# Side-chain swaps in a minibinder against a DUF3997 protein

The binder covered a patch of strands and flanking loops on a DUF3997 domain-containing protein from Oxalobacteraceae, a surface where aromatic side chains lay among acidic and polar ones. All structures and binding effects described here were computed, and none was measured in a laboratory.

Target sequence: MRLIPMRTAVYRILLATFFMLGVMGCSDTKSLPGNYKLERWEDNKTYYLLGPSTQDAKGGGLIDGTVLRIAWSDEVIFAERLSTFRGDPDGWMLIDIKSGKVSGPISESECDIFLKKYHLQVKEVGQAWNEL

Starting binder: RLVLEEQTGDLSPRMLNFIADLVALFRRDEPDAASEVVETRRGRVTLVPLPDGPPGTVRATYESADGVATVVFRRQ

Predicted starting complex, target first:
């Protein structure tokens, strides 16, 4: 008689948790500096920017909406977002990697000035994903 | 822009935001399309403009192993 159902139940719970995360963990992520992540959603075409320490509470990542174009360094992430139904403005968002501060939207011309300052080239998010 | 008019079935906040993003992209990129089907790893989303609703109204139907959810978005 095997009389350790408590250990078996815990093992089953842990296995179910890992199995669920493993199967559900088919969301693809790739790392950016500072433990930020770019996530490719289940449609293989929609991307979100995730923060370093948290699962987002609202869905859609660190910034509202999906990411269209992106550039980054060890200090900063520039992400162009398309925001959908919460009323937040579309446009270029600036993320300070160390502090986690999200600023913007900034204008395209302001973004170009910062990109030159940081010696960065903007990429379509799908291209950036493929090159990571 | 998008206003959630109707929802049937349960959707996580993450999935609802994803579907809203799909609707926004559909209206931006395919303004004259009769429908679009977006395949996902866990199911599919079908986007259909509603001809009898306010302009810019889109129904999205998410079909997965867990069932069917439907949302309707209109443009504000």
């Amino acid at each position: 008689m095997r009389l350790i159902p408590m250990r078996t139940a815990v093992y089953r719970i842990l296995l179910a948790t890992f199995f669920m995360l493993g199967v559900m963990g088919c969301s693809d992520t790739k790392s950016l500096p500072g433990n930020y992540k770019l996530e490719r959603w289940e449609d293989n075409k929609t991307y979100y920017l995730l923060g370093p320490s948290t699962q987002d509470a609202k869905g859609g990542g660190l910034i509202d909406g999906t990411v269209l174009r992106i550039a980054w360094s060890d200090e900063v992430i520039f992400a162009e977002r398309l925001s959908t139904f919460r009323g937040d403005p579309d446009g270029w968002m600036l993320i300070d990697i160390k502090s986690g501060k999200v600023s913007g939207p900034i204008s395209e011309s302001e973004c170009d000035i910062f990109l030159k300052k940081y010696h960065l080239q903007v990429k379509e998010v799908g291209q950036a994903w493929n090159e990571l | 822009r998008l206003v959630l008019e109707e929802q049937t079935g349960d959707l996580s906040p993450r999935m609802l935001n994803f579907i809203a993003d799909l609707v926004a992209l559909f209206r931006r990129d395919e303004p004259d399309a009769a429908s679009e089907v977006v395949e996902t790893r866990r199911g599919r989303v079908t986007l259909v403009p509603l001809p009898d609703g306010p302009p810019g109204t889109v129904r999205a139907t998410y079909e997965s192993a867990d069932g069917v959810a439907t949302v309707v978005f209109r443009r504000q």

The first helix of the 76-residue minibinder lay across target Trp41, Thr46 and Tyr48. A binder loop ran beside target Glu42, while the helix and strands met target Phe85. Every swap below was in the binder, and the starting sequence was the first running best.

## Design 1: Leu16Lys/Arg41Met

As a result of Leu16Lys/Arg41Met, predicted affinity fell. Helix position 16 only grazed target Phe85 with either side chain. In the binder loop, Arg41 had hydrogen-bonded to target Asn44 and the Cys26 backbone, whereas methionine kept only a backbone hydrogen bond to target Glu42. Losing arginine's polar tip was a plausible cause, though the swaps were not separated.

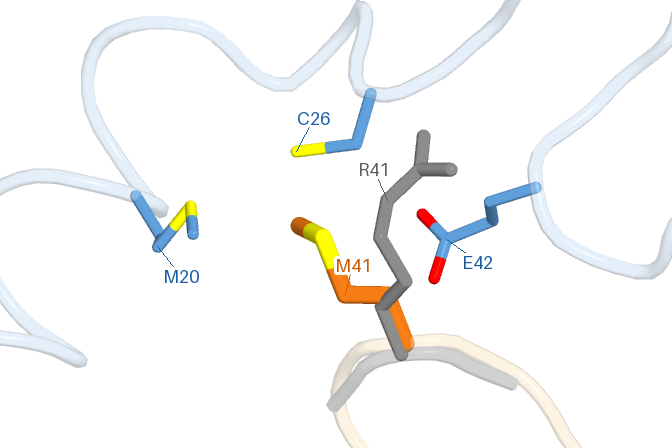
Arg41Met, with the old side chain in gray, the new one in orange and target Met20, Cys26 and Glu42 in blue. Throughout, dashed lines are the polar contacts of just the one model drawn; the description keeps to bonds found in a majority of the models.

## Design 2: Val38Ala

Val38Ala was predicted to leave the binder holding the target less tightly. Valine, on the second strand, had only brushed target Asp43, and alanine made no steady contact. The backbone pairing of binder Arg41 with target Glu42 also disappeared, suggesting that valine helped position the neighboring loop.

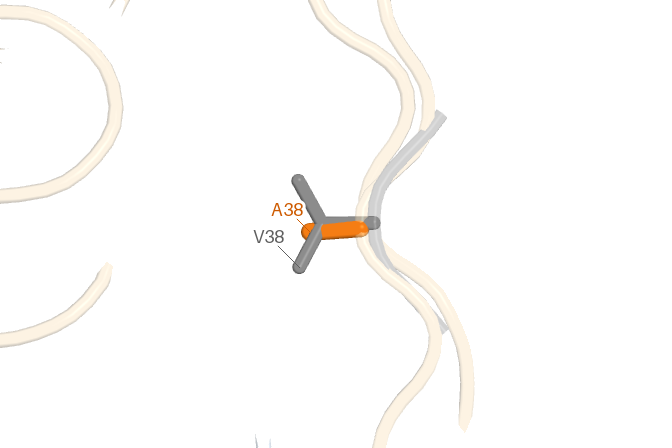
Val38Ala, with no target residue near enough to be drawn.

## Design 3: Arg14Val/Arg42Asn

For modelled binding, Arg14Val/Arg42Asn was harmful. Helix residue Arg14 had formed salt bridges with target Glu39 and Asp56, while valine merely rested against target Lys58 and Gly59. Loop position 42 gave up its salt bridge to target Glu42, and the binder shifted. Removing positive charges from this acidic surface probably contributed.

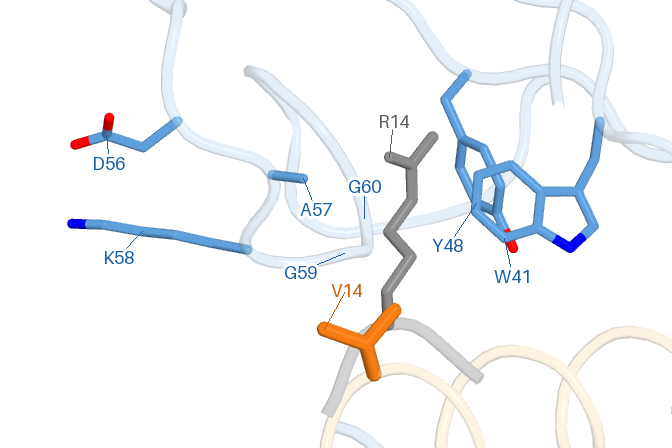
Arg14Val beside target Trp41, Asp56, Lys58 and Gly59.

## Design 4: Arg14Thr/Ala20Asn/Arg41His

In this binder, Arg14Thr/Ala20Asn/Arg41His sharply reduced predicted binding. No reliable placement emerged, so the new contacts were unknown. The swaps removed the helix arginine that paired with target acids, put a polar group where alanine had met target Phe85, and shortened the loop side chain that had reached target Asn44. Any of these could have mattered.

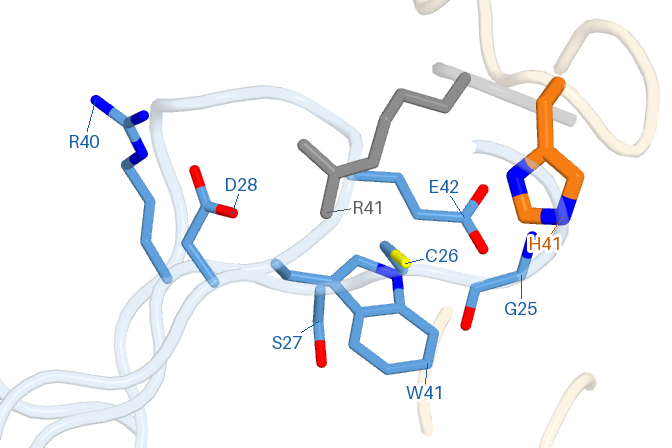
Arg41His with target Cys26, Asp28, Trp41 and Glu42.

## Design 5: Glu39Asp/Arg42Val

With Glu39Asp/Arg42Val, computed affinity declined. Strand position 39 remained at the fringe of target Asp43. Loop residue Arg42 had lain against target Glu42 and formed a salt bridge with it, whereas valine scarcely reached it. The backbone pairing by binder Arg41 went too, so the loop swap seemed the likelier cause.

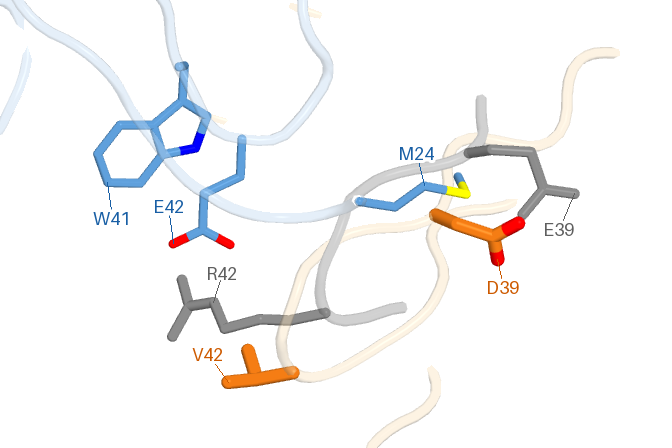
Arg42Val and Glu39Asp with target Met24, Trp41 and Glu42.

## Design 6: Arg1Gln

Arg1Gln was expected to leave the binder gripping the target more tightly. The N-terminal arginine had only skimmed target Thr84, while glutamine settled against target Gly87. A shorter, neutral side chain may have better suited a target loop that already carried Arg86. This design became the running best.

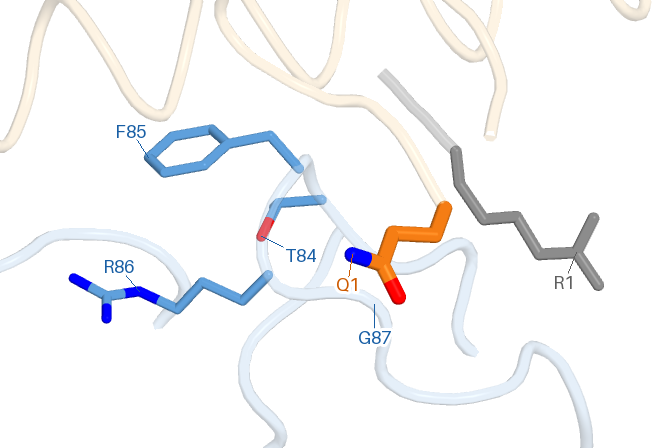
Arg1Gln beside target Thr84, Phe85, Arg86 and Gly87.

## Design 7: Met15Trp/Leu25Arg

For predicted binding, Met15Trp/Leu25Arg was beneficial. On the binder helix, Met15 had hardly reached target Trp41 and Glu42, but tryptophan's broad ring lay against both. Farther along, Leu25 had leaned on target Leu82, and its arginine replacement formed a salt bridge with target Asp43 and a hydrogen bond with target Thr46. Fuller packing, matched charge or both could explain the gain. Both swaps were carried forward with Gln1.

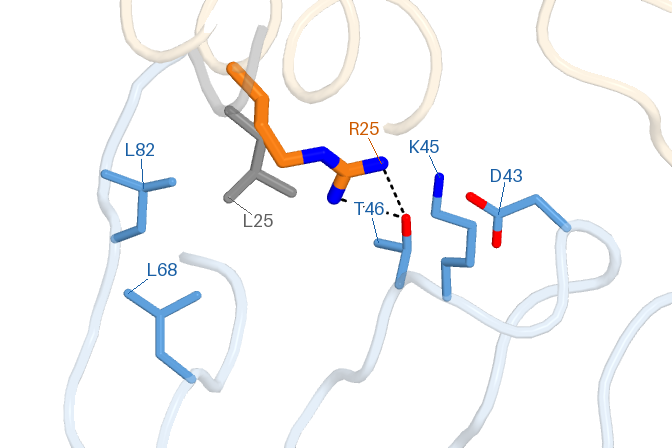
Leu25Arg among target Asp43, Lys45, Thr46 and Leu82.

## Design 8: Asn17Gln/Glu39Pro/Arg42Ser

Asn17Gln/Glu39Pro/Arg42Ser boosted modelled binding. Helix position 17 kept its contact with target Gly59 and its hydrogen bond to target Arg86, and strand position 39 stayed peripheral. In the running best, binder Arg42 had held target Glu42 only through its backbone; serine kept that hydrogen bond and added its own. Binder Arg41 also gained hydrogen bonds to target Asn44 and the Trp41 backbone. Proline and serine may have settled the loop, although no swap was isolated. All three joined the running best.

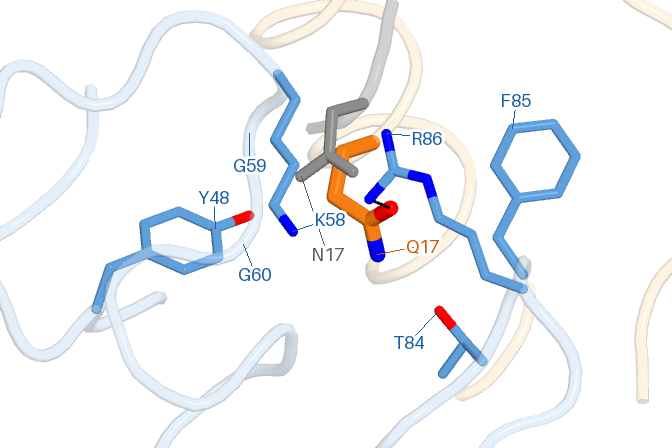
Asn17Gln near target Tyr48, Gly59 and Arg86.

## Design 9: Asp21Asn/Arg25Tyr/Thr40Gln

As a result of Asp21Asn/Arg25Tyr/Thr40Gln, much predicted affinity was lost, and the binder could not be placed with confidence. On the helix, Asp21 had hydrogen-bonded to target Tyr48 and Thr84, and Arg25 had paired with target Asp43. Loop residue Thr40 had rested on target Glu42. Neutralizing both helix charges may have undone the central polar network, but there were no new contacts to confirm it.

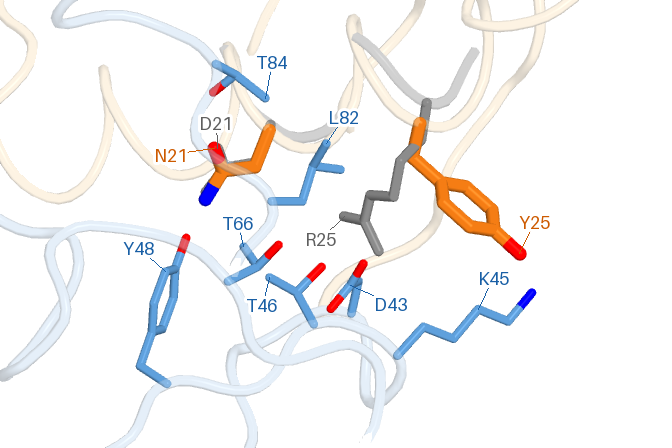
Arg25Tyr and Asp21Asn overlaid on the earlier pose, with target Asp43, Thr46, Tyr48 and Thr84.

## Design 10: Phe18Val/Asp21Gly/Arg25Ser

Phe18Val/Asp21Gly/Arg25Ser left the binder far less tightly bound in the prediction. All three helix residues shrank. Valine retained phenylalanine's contacts with target Trp41 and Thr46 but not Asp43, glycine lost the hydrogen bonds to target Tyr48 and Thr84, and serine made no lasting contact. The binder shifted, probably because so much of its helix face had been stripped away.

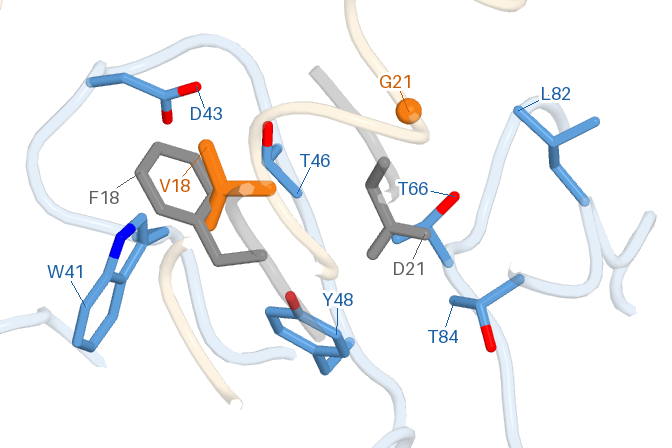
Phe18Val and Asp21Gly facing target Trp41, Thr46, Tyr48 and Thr84.

## Design 11: Arg41Lys

For computed binding, Arg41Lys was detrimental. Lysine preserved the loop's salt bridge to target Asp28 and its backbone pairing with target Glu42, but lost the hydrogen bonds to target Asn44 and the Trp41 backbone. A close approach to the like-charged target Arg40 also vanished, evidently without compensating. Charge alone seemed insufficient here, with arginine's branched tip supplying bonds that lysine did not.

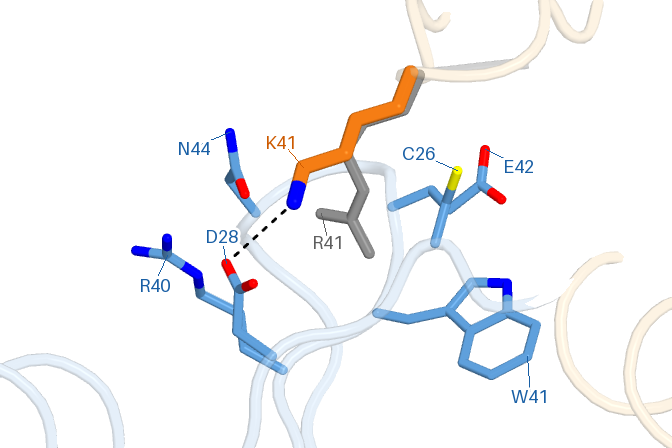
Arg41Lys among target Asp28, Arg40, Trp41, Glu42 and Asn44.

## Design 12: Ala20Lys/Leu22Pro

In this binder, Ala20Lys/Leu22Pro greatly reduced predicted binding and yielded no trustworthy pose. Binder Ala20 had sat against target Phe85, where lysine may have been too bulky. Binder Leu22 had only grazed target Asp43 and Thr46, but proline lacks a backbone amide hydrogen and could have disrupted the helix.

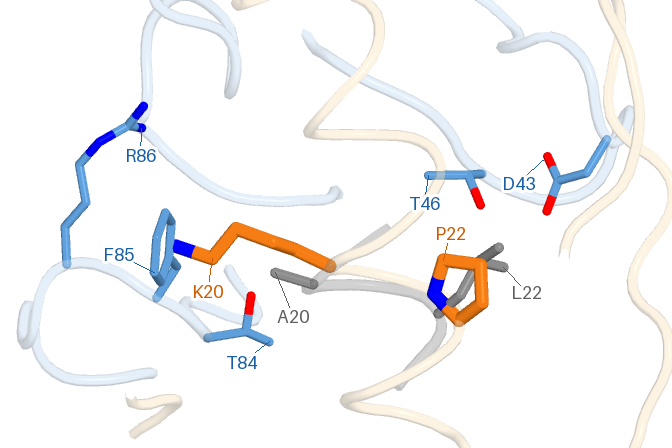
Ala20Lys and Leu22Pro overlaid on the earlier pose, with target Asp43, Thr46 and Phe85.

## Design 13: Leu4Arg/Phe18Leu

With Leu4Arg/Phe18Leu, modelled affinity dropped steeply. Leu4, on the first strand, had touched target Phe85, whereas arginine found no steady partner. At helix position 18, leucine still met target Trp41 but exchanged target Asp43 and Thr46 for Tyr48. Poorer nonpolar packing at either site could have been responsible.

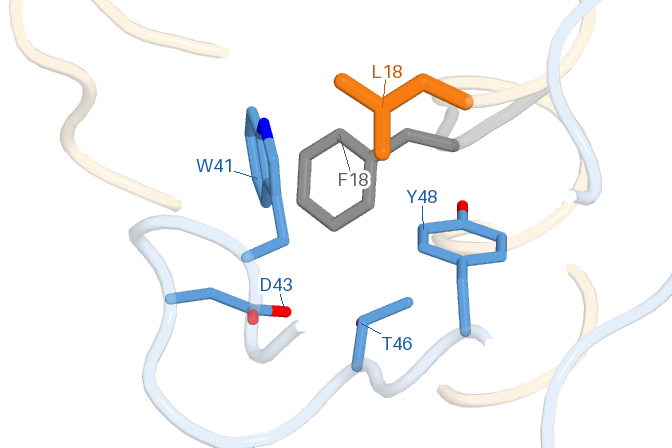
Phe18Leu with target Trp41, Asp43, Thr46 and Tyr48.

## Design 14: Leu2Met/Trp15Phe/Phe73Leu

Leu2Met/Trp15Phe/Phe73Leu was predicted to loosen binding. On the binder strands, Met2 kept the backbone pairing with target Thr84 and added contact with target Phe85, which position 73 still touched. On the helix, Phe15 retained target Trp41 and Glu42 and also reached target Val23 and Gly25. Although binder Arg25 left target Leu82, the contacts did not readily explain the decline.

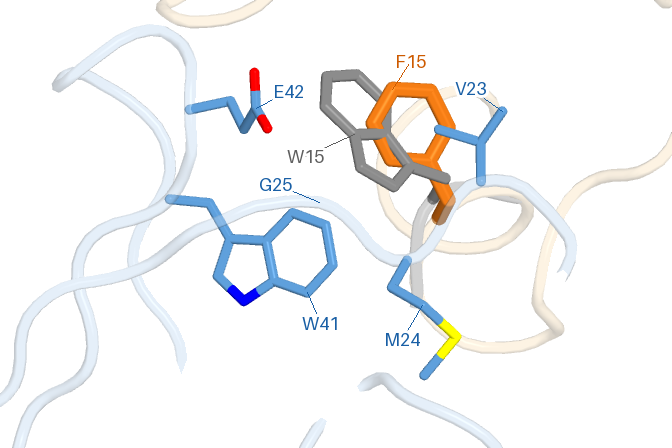
Trp15Phe beside target Val23, Gly25, Trp41 and Glu42.

## Design 15: Gln1Thr/Arg14Leu/Arg41Lys

For expected binding, Gln1Thr/Arg14Leu/Arg41Lys was very harmful. The terminal threonine only brushed target Gly87, and the helix leucine kept target Trp41 but lost the salt bridges to target Glu39 and Asp56. The loop lysine engaged neither Asp28 nor Asn44 of the target. Arg41Lys alone had cost less, suggesting that at least one other swap added to the damage.

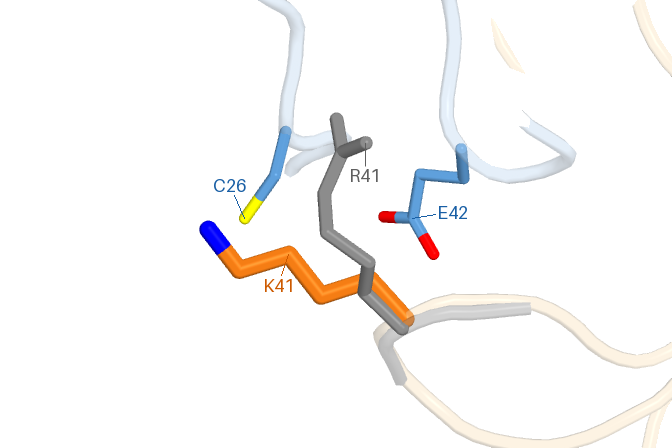
Arg41Lys with target Cys26 and Glu42.

## Design 16: Trp15Thr/Phe18Leu/Ser42Arg

Trp15Thr/Phe18Leu/Ser42Arg strongly reduced computed binding. On the helix, threonine lost tryptophan's contacts with target Trp41 and Glu42, and Leu18 again traded target Asp43 and Thr46 for Tyr48. In the loop, Arg42 formed a salt bridge to target Glu42, while binder Arg41 lost its own to target Asp28. Removing both aromatic rings from beside target Trp41 was a likely contributor.

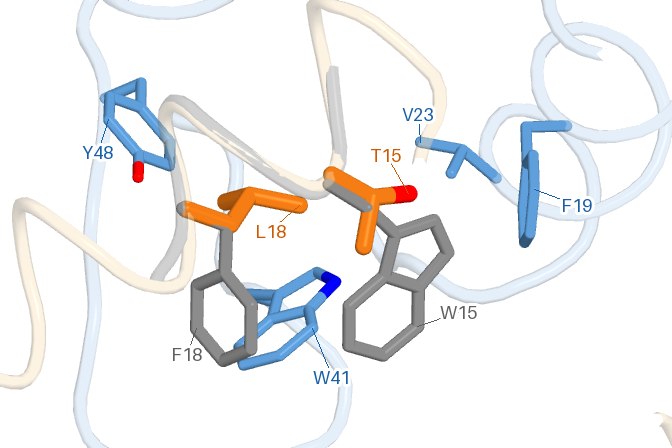
Phe18Leu and Trp15Thr with target Phe19, Val23, Trp41 and Tyr48.

## Design 17: Leu2Ala/Leu22Phe/Arg41Tyr

As a result of Leu2Ala/Leu22Phe/Arg41Tyr, predicted affinity fell greatly. Strand position 2 lost its backbone pairing with target Thr84, and helix position 22 stayed marginal. In the loop, tyrosine still lay against target Glu42 but lacked arginine's links to target Asp28, Trp41 and Asn44. This fitted a preference for arginine there, without clearing the other swaps.

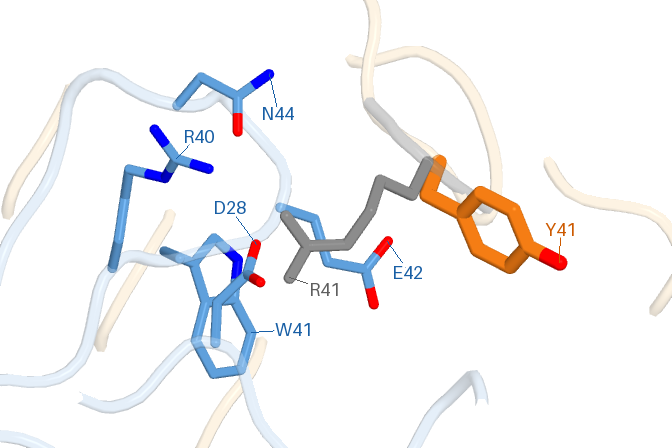
Arg41Tyr among target Asp28, Trp41, Glu42 and Asn44.

## The overall best design

Design 8, carrying Arg1Gln/Met15Trp/Asn17Gln/Leu25Arg/Glu39Pro/Arg42Ser, remained the running best. It was predicted to bind far better than the starting binder, with a confidently modelled interface.

Final binder: QLVLEEQTGDLSPRWLQFIADLVARFRRDEPDAASEVVPTRSGRVTLVPLPDGPPGTVRATYESADGVATVVFRRQ

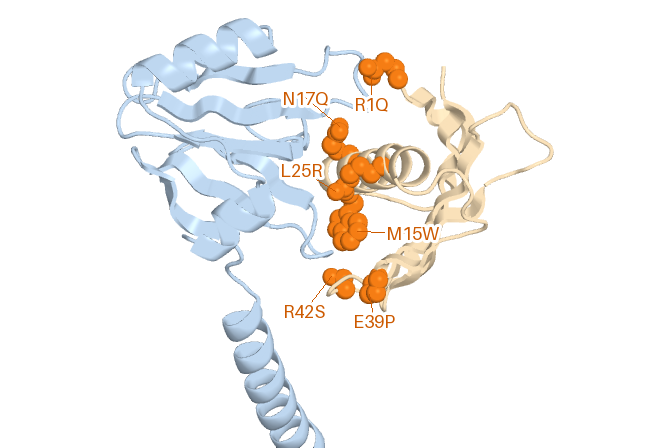
The final complex, with the target in pale blue, the binder in pale orange and the swapped side chains as orange spheres.

## What this target wanted from a binder

The predictions favored a helix with aromatic Trp15 and Phe18 against target Trp41, flanked by Arg14 for target Glu39 and Asp56 and Arg25 for target Asp43. Between those arginines, binder Asp21 supplied an acceptor for target Tyr48 and Thr84. Around target Phe85, they favored nonpolar binder residues, including Leu4, a small Ala20 and Phe73. These preferences were inferred from combined swaps.

Single swaps gave firmer support to binder Gln1 over arginine, Val38 over alanine and Arg41 over lysine. The favored loop used Arg41 to reach target Asp28 and Asn44, and a small Ser42 to hydrogen-bond with target Glu42. The predictions argued against replacing binder Arg14 or Arg41, shrinking the helix aromatics, neutralizing Asp21 and Arg25 together, placing proline mid-helix, or putting long charged side chains against target Phe85.